The starting design was a 125-residue nanobody directed at a DUF4258 domain-containing protein from Candidatus Curtissbacteria. Its binding loops, CDR1, CDR2 and CDR3, lay across a helix and neighboring strands of the target. All structures and binding changes described here are computational predictions, not experimental observations.

The target sequence, which may be one domain of the full protein: MKIVFTKHASKKFSDFKDFGIIITQLQVKNVVLKSKYNLSDNGNKISASSFNENHNLRVVYKEEKGDIIIITFYIYKKGRYGEY

The starting nanobody: EVQLVESGGRLVRTGGSLRLSCAASGYTFDDDLYGWFRQAPGKEREVVAAIFESLGNTWYADSVKGRFTISRDNAKNTVYLQMNSLKPEDTAVYYCARQDYLSGSFKEPEEYDYWGQGTQVTVSS

Computed backbone of the complex, before any changes:
Amino acid sequence: MKIVFTKHASKKFSDFKDFGIIITQLQVKNVVLKSKYNLSDNGNKISASSFNENHNLRVVYKEEKGDIIIITFYIYKKGRYGEY
Amino acid sequence: EVQLVESGGRLVRTGGSLRLSCAASGYTFDDDLYGWFRQAPGKEREVVAAIFESLGNTWYADSVKGRFTISRDNAKNTVYLQMNSLKPEDTAVYYCARQDYLSGSFKEPEEYDYWGQGTQVTVSS
């Protein structure tokens, strides 16, 4: 099983850094590997875990042929999507 | 529903200053990402500044860094763009835009959920 980032997802690390926020590949992978998921409207998987006291890191991914493909990720305020 | 209304665009001389306002209605500003974009004639819409108040982060395009300042007044539900040392190259329609979350894709117009209708800024030589 491999965890692969789309071109879009890979670019977001540098874009977050430009905004002054460091997110590592390991942090994103750990959300996927260590968290439960919900399904999005289009059938992708969504997992989230704490980023800091007030915010979560949310990851959108899919599974193909036993591999995990990271589509995107973002930061949001805890409670916005009803997860804990 | 969130609505964004820009104001303050006008004709100014090179070297002048101007403050743009983006008034939001129907929702409080407590944890959203705002961007200022501009579109010059014949060019694509481009991000010039962004703010995420909840973490205190701001970002500026290199072309405006040191001249433009983005800020937010939560009591007035308003985001500002202070533009100093204006150049003819700053002539454009300026748009305010909002995301409901902090996306690393803050430079991409298609990632924003809400847009104002724009305000024209013209910088004469």
């Amino acid at each position: 099983m491999k965890i692969v980032f789309t071109k879009h997802a890979s670019k977001k690390f540098s874009d977050f850094k430009d905004f002054g926020i460091i997110i590592t590949q390991l942090q994103v992978k750990n959300v996927v590997l260590k968290s439960k998921y919900n399904l999005s409207d289009n059938g992708n998987k969504i997992s989230a875990s704490s980023f800091n006291e007030n915010h979560n890191l949310r990851v959108v991914y899919k599974e193909e042929k036993g591999d995990i493909i990271i589509i995107t990720f973002y930061i949001y305020k805890k409670g916005r999507y009803g997860e804990y | 529903e969130v609505q964004l209304v820009e104001s303050g665009g006008r004709l100014v001389r090179t070297g002048g200053s101007l403050r743009l306002s983006c008034a939001a209605s129907g929702y409080t500003f407590d944890d959203d990402l705002y961007g200022w974009f501009r579109q010059a004639p014949g060019k694509e819409r481009e991000v010039v500044a962004a703010i995420f108040e909840s973490l205190g982060n701001t970002w500026y395009a290199d072309s405006v860094k040191g001249r433009f300042t983005i800020s937010r007044d939560n009591a007035k539900n308003t985001v500002y763009l202070q533009m100093n040392s204006l150049k003819p190259e700053d002539t454009a329609v300026y748009y305010c835009a909002r995301q409901d979350y902090l996306s690393g894709s803050f430079k991409e117009p298609e990632e924003y959920d809400y847009w104002g209708q724009g305000t024209q800024v013209t910088v004469s030589s």

Residues are numbered sequentially along each chain, not by an antibody scheme. Target F19 sat among the binder's L33, A50, F52, N57, W59, L102 and F106. Binder L102 also made a backbone-to-backbone hydrogen bond with target I75, while Y101 rested against target Y74. Salt bridges joined binder D30 to target K77, binder D32 to target R80, and binder K107 to target D15 and D18. This design began as the current lead, and each candidate was built from and compared with the lead of the moment.

The first candidate combined D32I and K107R, and the modelled interaction stayed about the same. Isoleucine gave up the salt bridge to target R80 and found no steady partner. Arginine kept the bridges to target D15 and D18 but came close to the like charge of target K11. Neither substitution was kept.

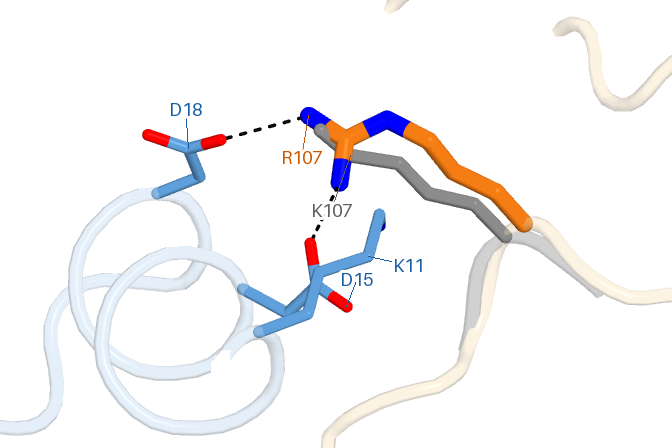
K107R is shown with the old side chain in gray, the new one in orange, and target K11, D15 and D18 in blue. In every panel, a dashed line is a polar contact in that particular model; the description keeps to bonds found in a majority of the models.

N57Q, T58Y, G104R and K107H together were disfavored by the calculation. Binder N57 had hydrogen-bonded to the backbone of target F19, and K107 had paired with the helix's aspartates, while T58 and G104 only grazed the target. Larger side chains may have crowded the site, but the candidate could not be placed reliably, so its new contacts were unknown.

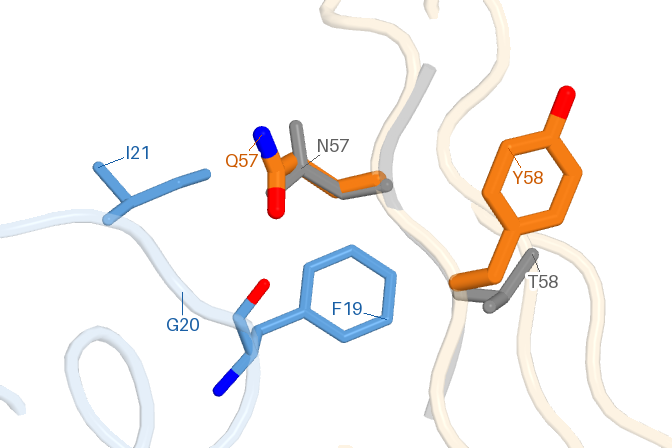
N57Q and T58Y appear with target F19, G20 and I21.

With L55H, T58I, D100G and G104Y, the modelled interaction got weaker. In the lead, binder L55 lay against target H55 and the backbone of D100 hydrogen-bonded to target R80. Adding one glycine to CDR3 and replacing another with a bulky tyrosine could have changed the loop's shape, though there was no trustworthy arrangement of the complex to check this against.

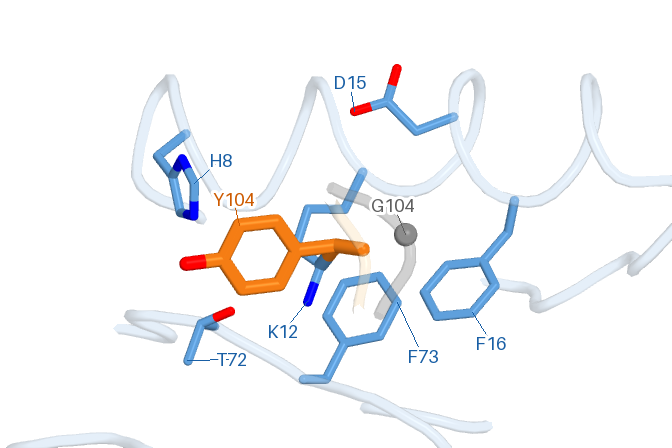
G104Y is drawn with target H8, K12, D15, F16, T72 and F73.

Pairing L55V with K107H left the modelled interaction essentially unchanged. The shorter valine lost touch with target H55, and histidine, usually uncharged at neutral pH, merely brushed target D15 where lysine had bridged to D15 and D18. Those contacts apparently mattered little in this setting. The starting design remained the current lead.

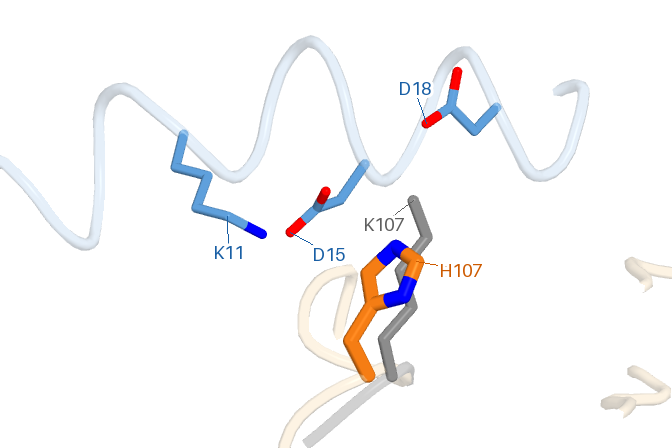
K107H is shown beside target K11, D15 and D18.

The combination of N57I, S103G, S105E and K107R was favored by the calculation. I57 gave up asparagine's hydrogen bond but still lay against target F19 and I21, a natural setting for a nonpolar side chain. Where the serines had only skimmed the target, the G103 backbone now hydrogen-bonded to target K12, and E105 formed a salt bridge with that lysine and a hydrogen bond with target H8. R107 bridged to target D18 but not D15.

Both the nonpolar fit and the new polar links could have helped, and their effects could not be separated. All four substitutions passed into the current lead.

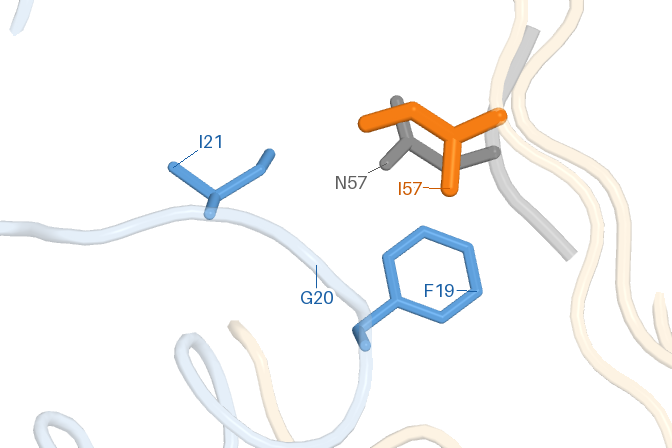
N57I is shown with target F19, G20 and I21.

F52S and Q99A came next, and the modelled interaction got stronger. Serine still touched target F19, as phenylalanine had, while binder position 99 had no steady contact before or after. Nearby, binder L55, I57 and L102 gained packing against target I21, G20 and I75, respectively, although D31 lost its hold on target K77 and R80. Removing a large ring may have let the loops settle differently, but an indirect effect of Q99A was also possible. Both were carried forward.

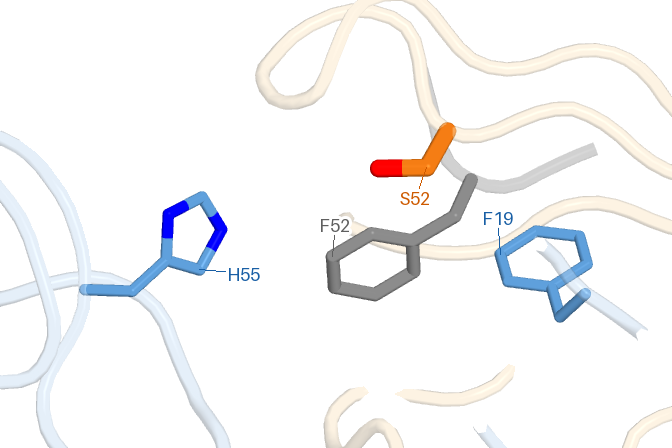
F52S appears alongside target F19 and H55.

A candidate carrying D31Q, I57L, D100E and F106G was strongly disfavored by the calculation. Binder F106 had covered target D18 and F19, and I57 had fitted against target F19, G20 and I21. Losing the aromatic ring while reshaping position 57 plausibly damaged that patch. With no dependable placement of the candidate, however, the cause stayed uncertain.

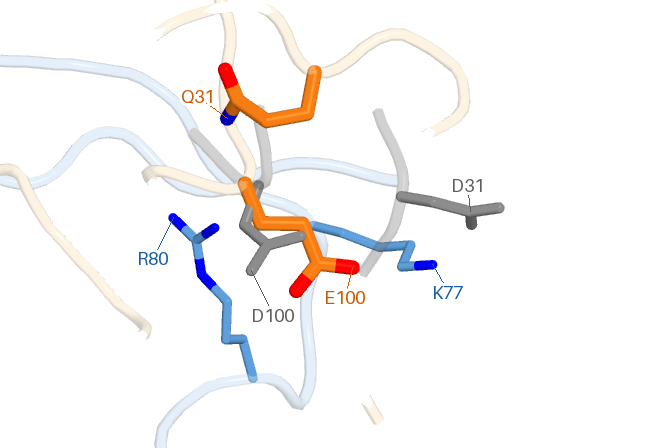
D100E and D31Q are drawn with target K77 and R80.

D30E, S52Q, G103Q and F106Y made the modelled interaction much weaker. In the lead, the backbones of binder D30 and G103 bonded to target R80 and K12, respectively, while S52 and F106 touched target F19. Every substitution added bulk at a contact point, so crowding was a reasonable guess, but the new geometry was too uncertain to confirm it.

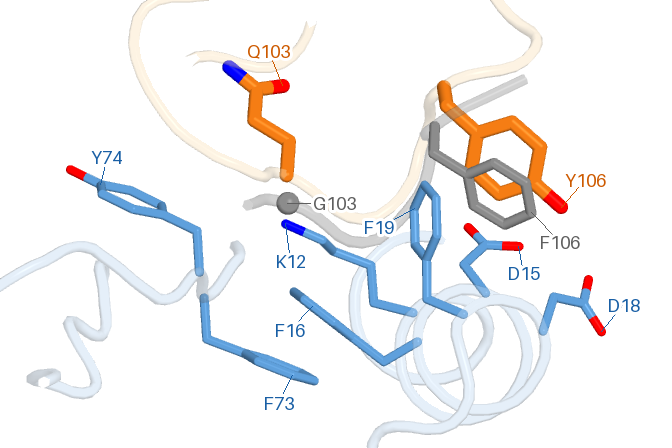
G103Q and F106Y are shown with target K12, D15, F16, D18, F19, F73 and Y74.

Restoring two original residues through G103S and R107K was disfavored by the calculation. Serine kept the backbone hydrogen bond to target K12, and lysine kept the salt bridge to target D18. However, arginine's packing against D18 disappeared, as did the bridge from binder E105 to target K12. Even conservative substitutions can preserve their own bonds while disturbing a neighbor's.

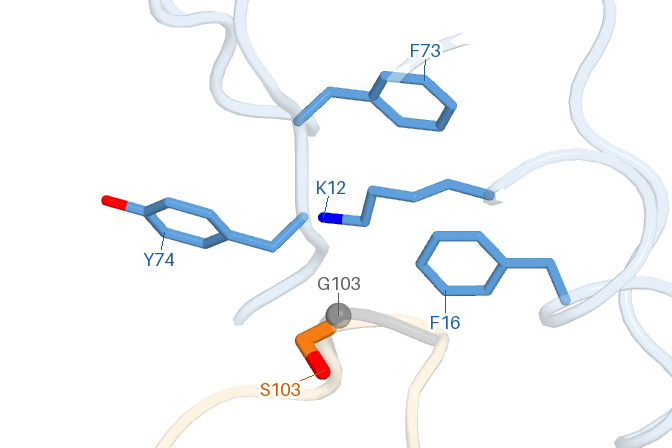
G103S appears with target K12, F16, F73 and Y74.

After D30W and W59Y, the modelled interaction was far weaker. Binder D30 had bonded through its backbone to target R80, and W59 had leaned on target F19. A large ring in place of an acid near basic target residues might have been costly, as might a smaller ring beside F19. The calculation gave no convincing orientation from which to decide.

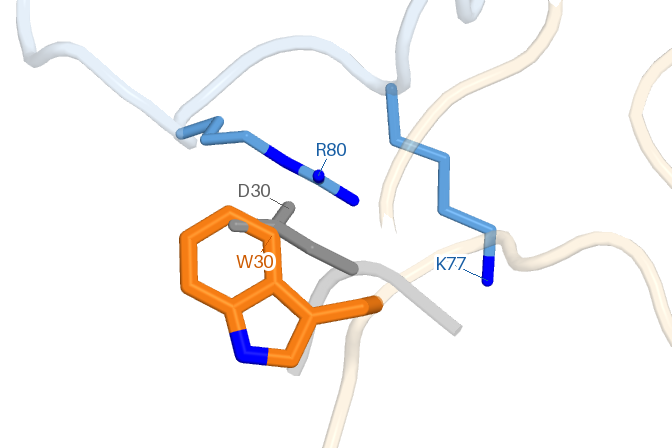
D30W is shown with target K77 and R80, with the variant overlaid on the earlier design's pose.

Y101D with G104Y was heavily disfavored by the calculation. Binder Y101 had nestled among target Y74, Y76, R80 and Y81, a largely aromatic surface that a short, charged aspartate would probably cover poorly. G104 had only grazed target D15 and F16, and may have had little room to grow. The candidate's own contacts could not be established.

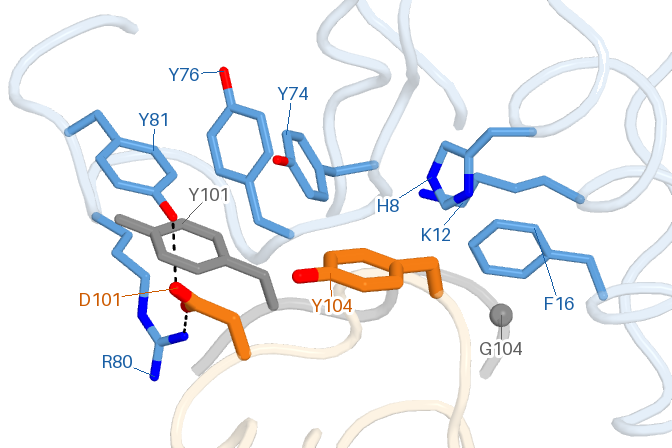
Y101D and G104Y are drawn with target H8, K12, F16, Y74, Y76, R80 and Y81.

The set F29M, S54A, Y101R and G103V weakened the modelled interaction. M29 lost phenylalanine's contact with target R80, and A54 lacked the hydroxyl for a hydrogen bond to target H55. Of tyrosine's partners, R101 retained only target Y74. V103 also reached Y74 but lost the backbone bond to target K12. With losses in every binding loop, no single substitution could take the blame.

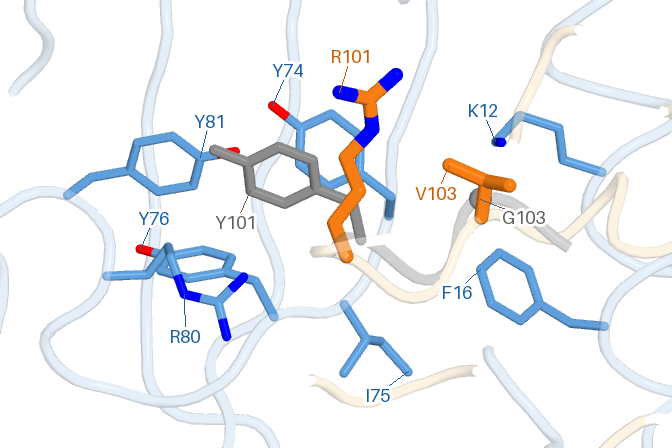
Y101R and G103V appear with target K12, F16, Y74, I75, Y76, R80 and Y81.

L55F, A99R, G103S and E105A were strongly disfavored as a group. This happened even though F55 kept leucine's contacts with target I21 and H55 and added target F51 and I75. S103 retained the backbone bond to target K12, while A105 could not form glutamate's salt bridge to it. R99 had no steady target contact, so any harm it did was presumably indirect. The contacts did not fully explain so large a drop.

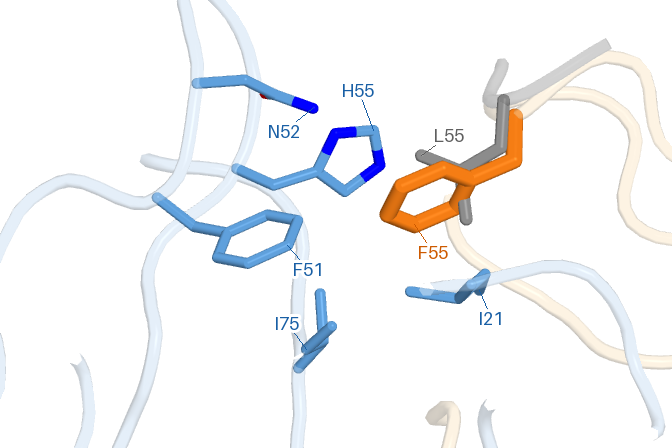
L55F is shown with target I21, F51, N52, H55 and I75.

When D100Y was paired with Y101E, the modelled interaction got weaker. Y100 kept the backbone bond to target R80 and also packed against it. E101 still touched target Y74 and Y76 and hydrogen-bonded to Y81, but no longer packed against R80 or Y81. Binder E105 also lost its bridge to target K12. Moving the aromatic ring one position along seemed a poor trade.

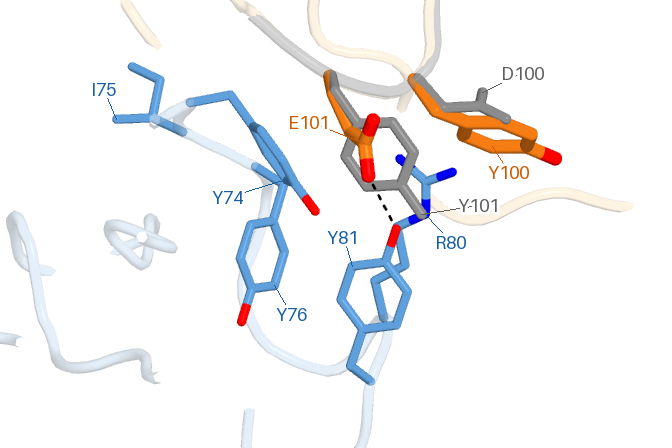
Y101E and D100Y are drawn with target Y74, I75, Y76, R80 and Y81.

D32I on its own was strongly favored by the calculation. In the lead, aspartate had hydrogen-bonded to target H55 and touched K77. Isoleucine instead fitted against target H55, I75, Y76 and K77, suggesting that the rings and carbon-rich parts of this strand surface suited a nonpolar partner. Binder F29 gained a backbone hydrogen bond to target K77, and S54 gained packing against that lysine. This candidate became the current lead.

The same substitution had found no steady contact in the first candidate. Binder position 32 had since changed partners, so the intervening substitutions probably positioned it where isoleucine could help.

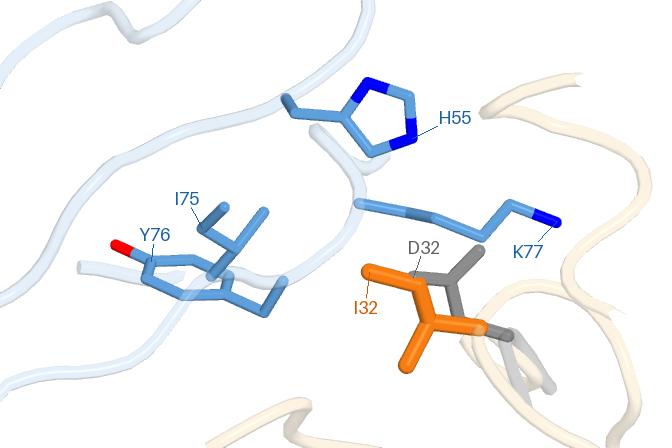
D32I is shown with target H55, I75, Y76 and K77.

With I32D, I57V, G103S and E108D, the modelled interaction became much weaker. The restored aspartate made no steady contact, and target K77 lost its links to binder F29, D31 and S54. V57 still lay against target F19 and I21, S103 kept the backbone bond to target K12, and position 108 remained without a steady partner. The losses pointed toward I32D, although the other substitutions may have contributed. None was kept.

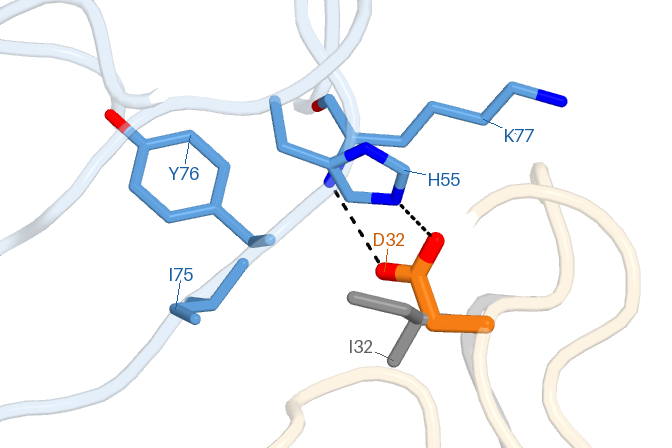
I32D is shown with target H55, I75, Y76 and K77.

The best design overall was therefore the lead produced by D32I alone. Relative to the start it carried D32I, F52S, N57I, Q99A, S103G, S105E and K107R, and its modelled interaction was far stronger, with a confidently predicted interface.

Its sequence: EVQLVESGGRLVRTGGSLRLSCAASGYTFDDILYGWFRQAPGKEREVVAAISESLGITWYADSVKGRFTISRDNAKNTVYLQMNSLKPEDTAVYYCARADYLGGEFREPEEYDYWGQGTQVTVSS

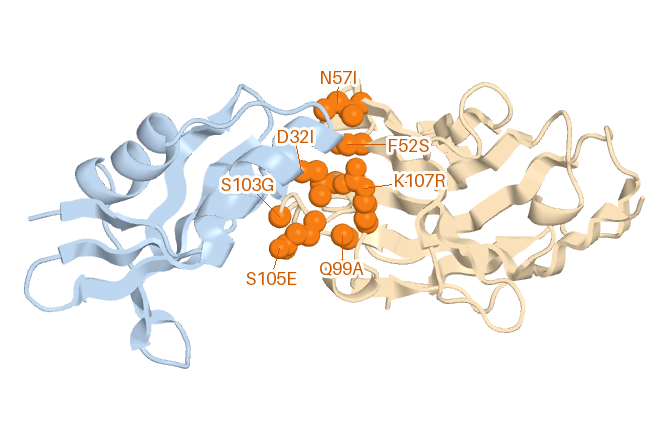
The whole final complex is shown with the target in pale blue, the binder in pale orange, and side chains that differ from the start as orange spheres.

Against this target, the predictions favored a binder that covered both the area around target F19 and the strand surface beside it. F19 was enclosed by the binder's nonpolar L33, I57, W59, L102 and F106, with a small serine sufficient at 52. On the strands, the calculation preferred an aromatic Y101 against target Y74 and Y76, and a nonpolar I32 against target H55 and I75 through K77. Isoleucine at 32 was the only gain isolated to one substitution, and it appeared to depend on the surrounding design.

The favored polar contacts tied binder F29 and D31 to target K77, S54 to target H55, and the L102 backbone to target I75. Along the helix, the preferred combination placed glycine at 103 by target K12, glutamate at 105 by target H8, and arginine at 107 by target D18, though a salt bridge from 107 had been dispensable in the starting design.

The predictions went against candidates that put a charge at binder position 101, enlarged G103 or G104, replaced F106, or returned aspartate to 32. Each of those warnings came from combined substitutions, so they are best treated as changes to avoid unless tested alone.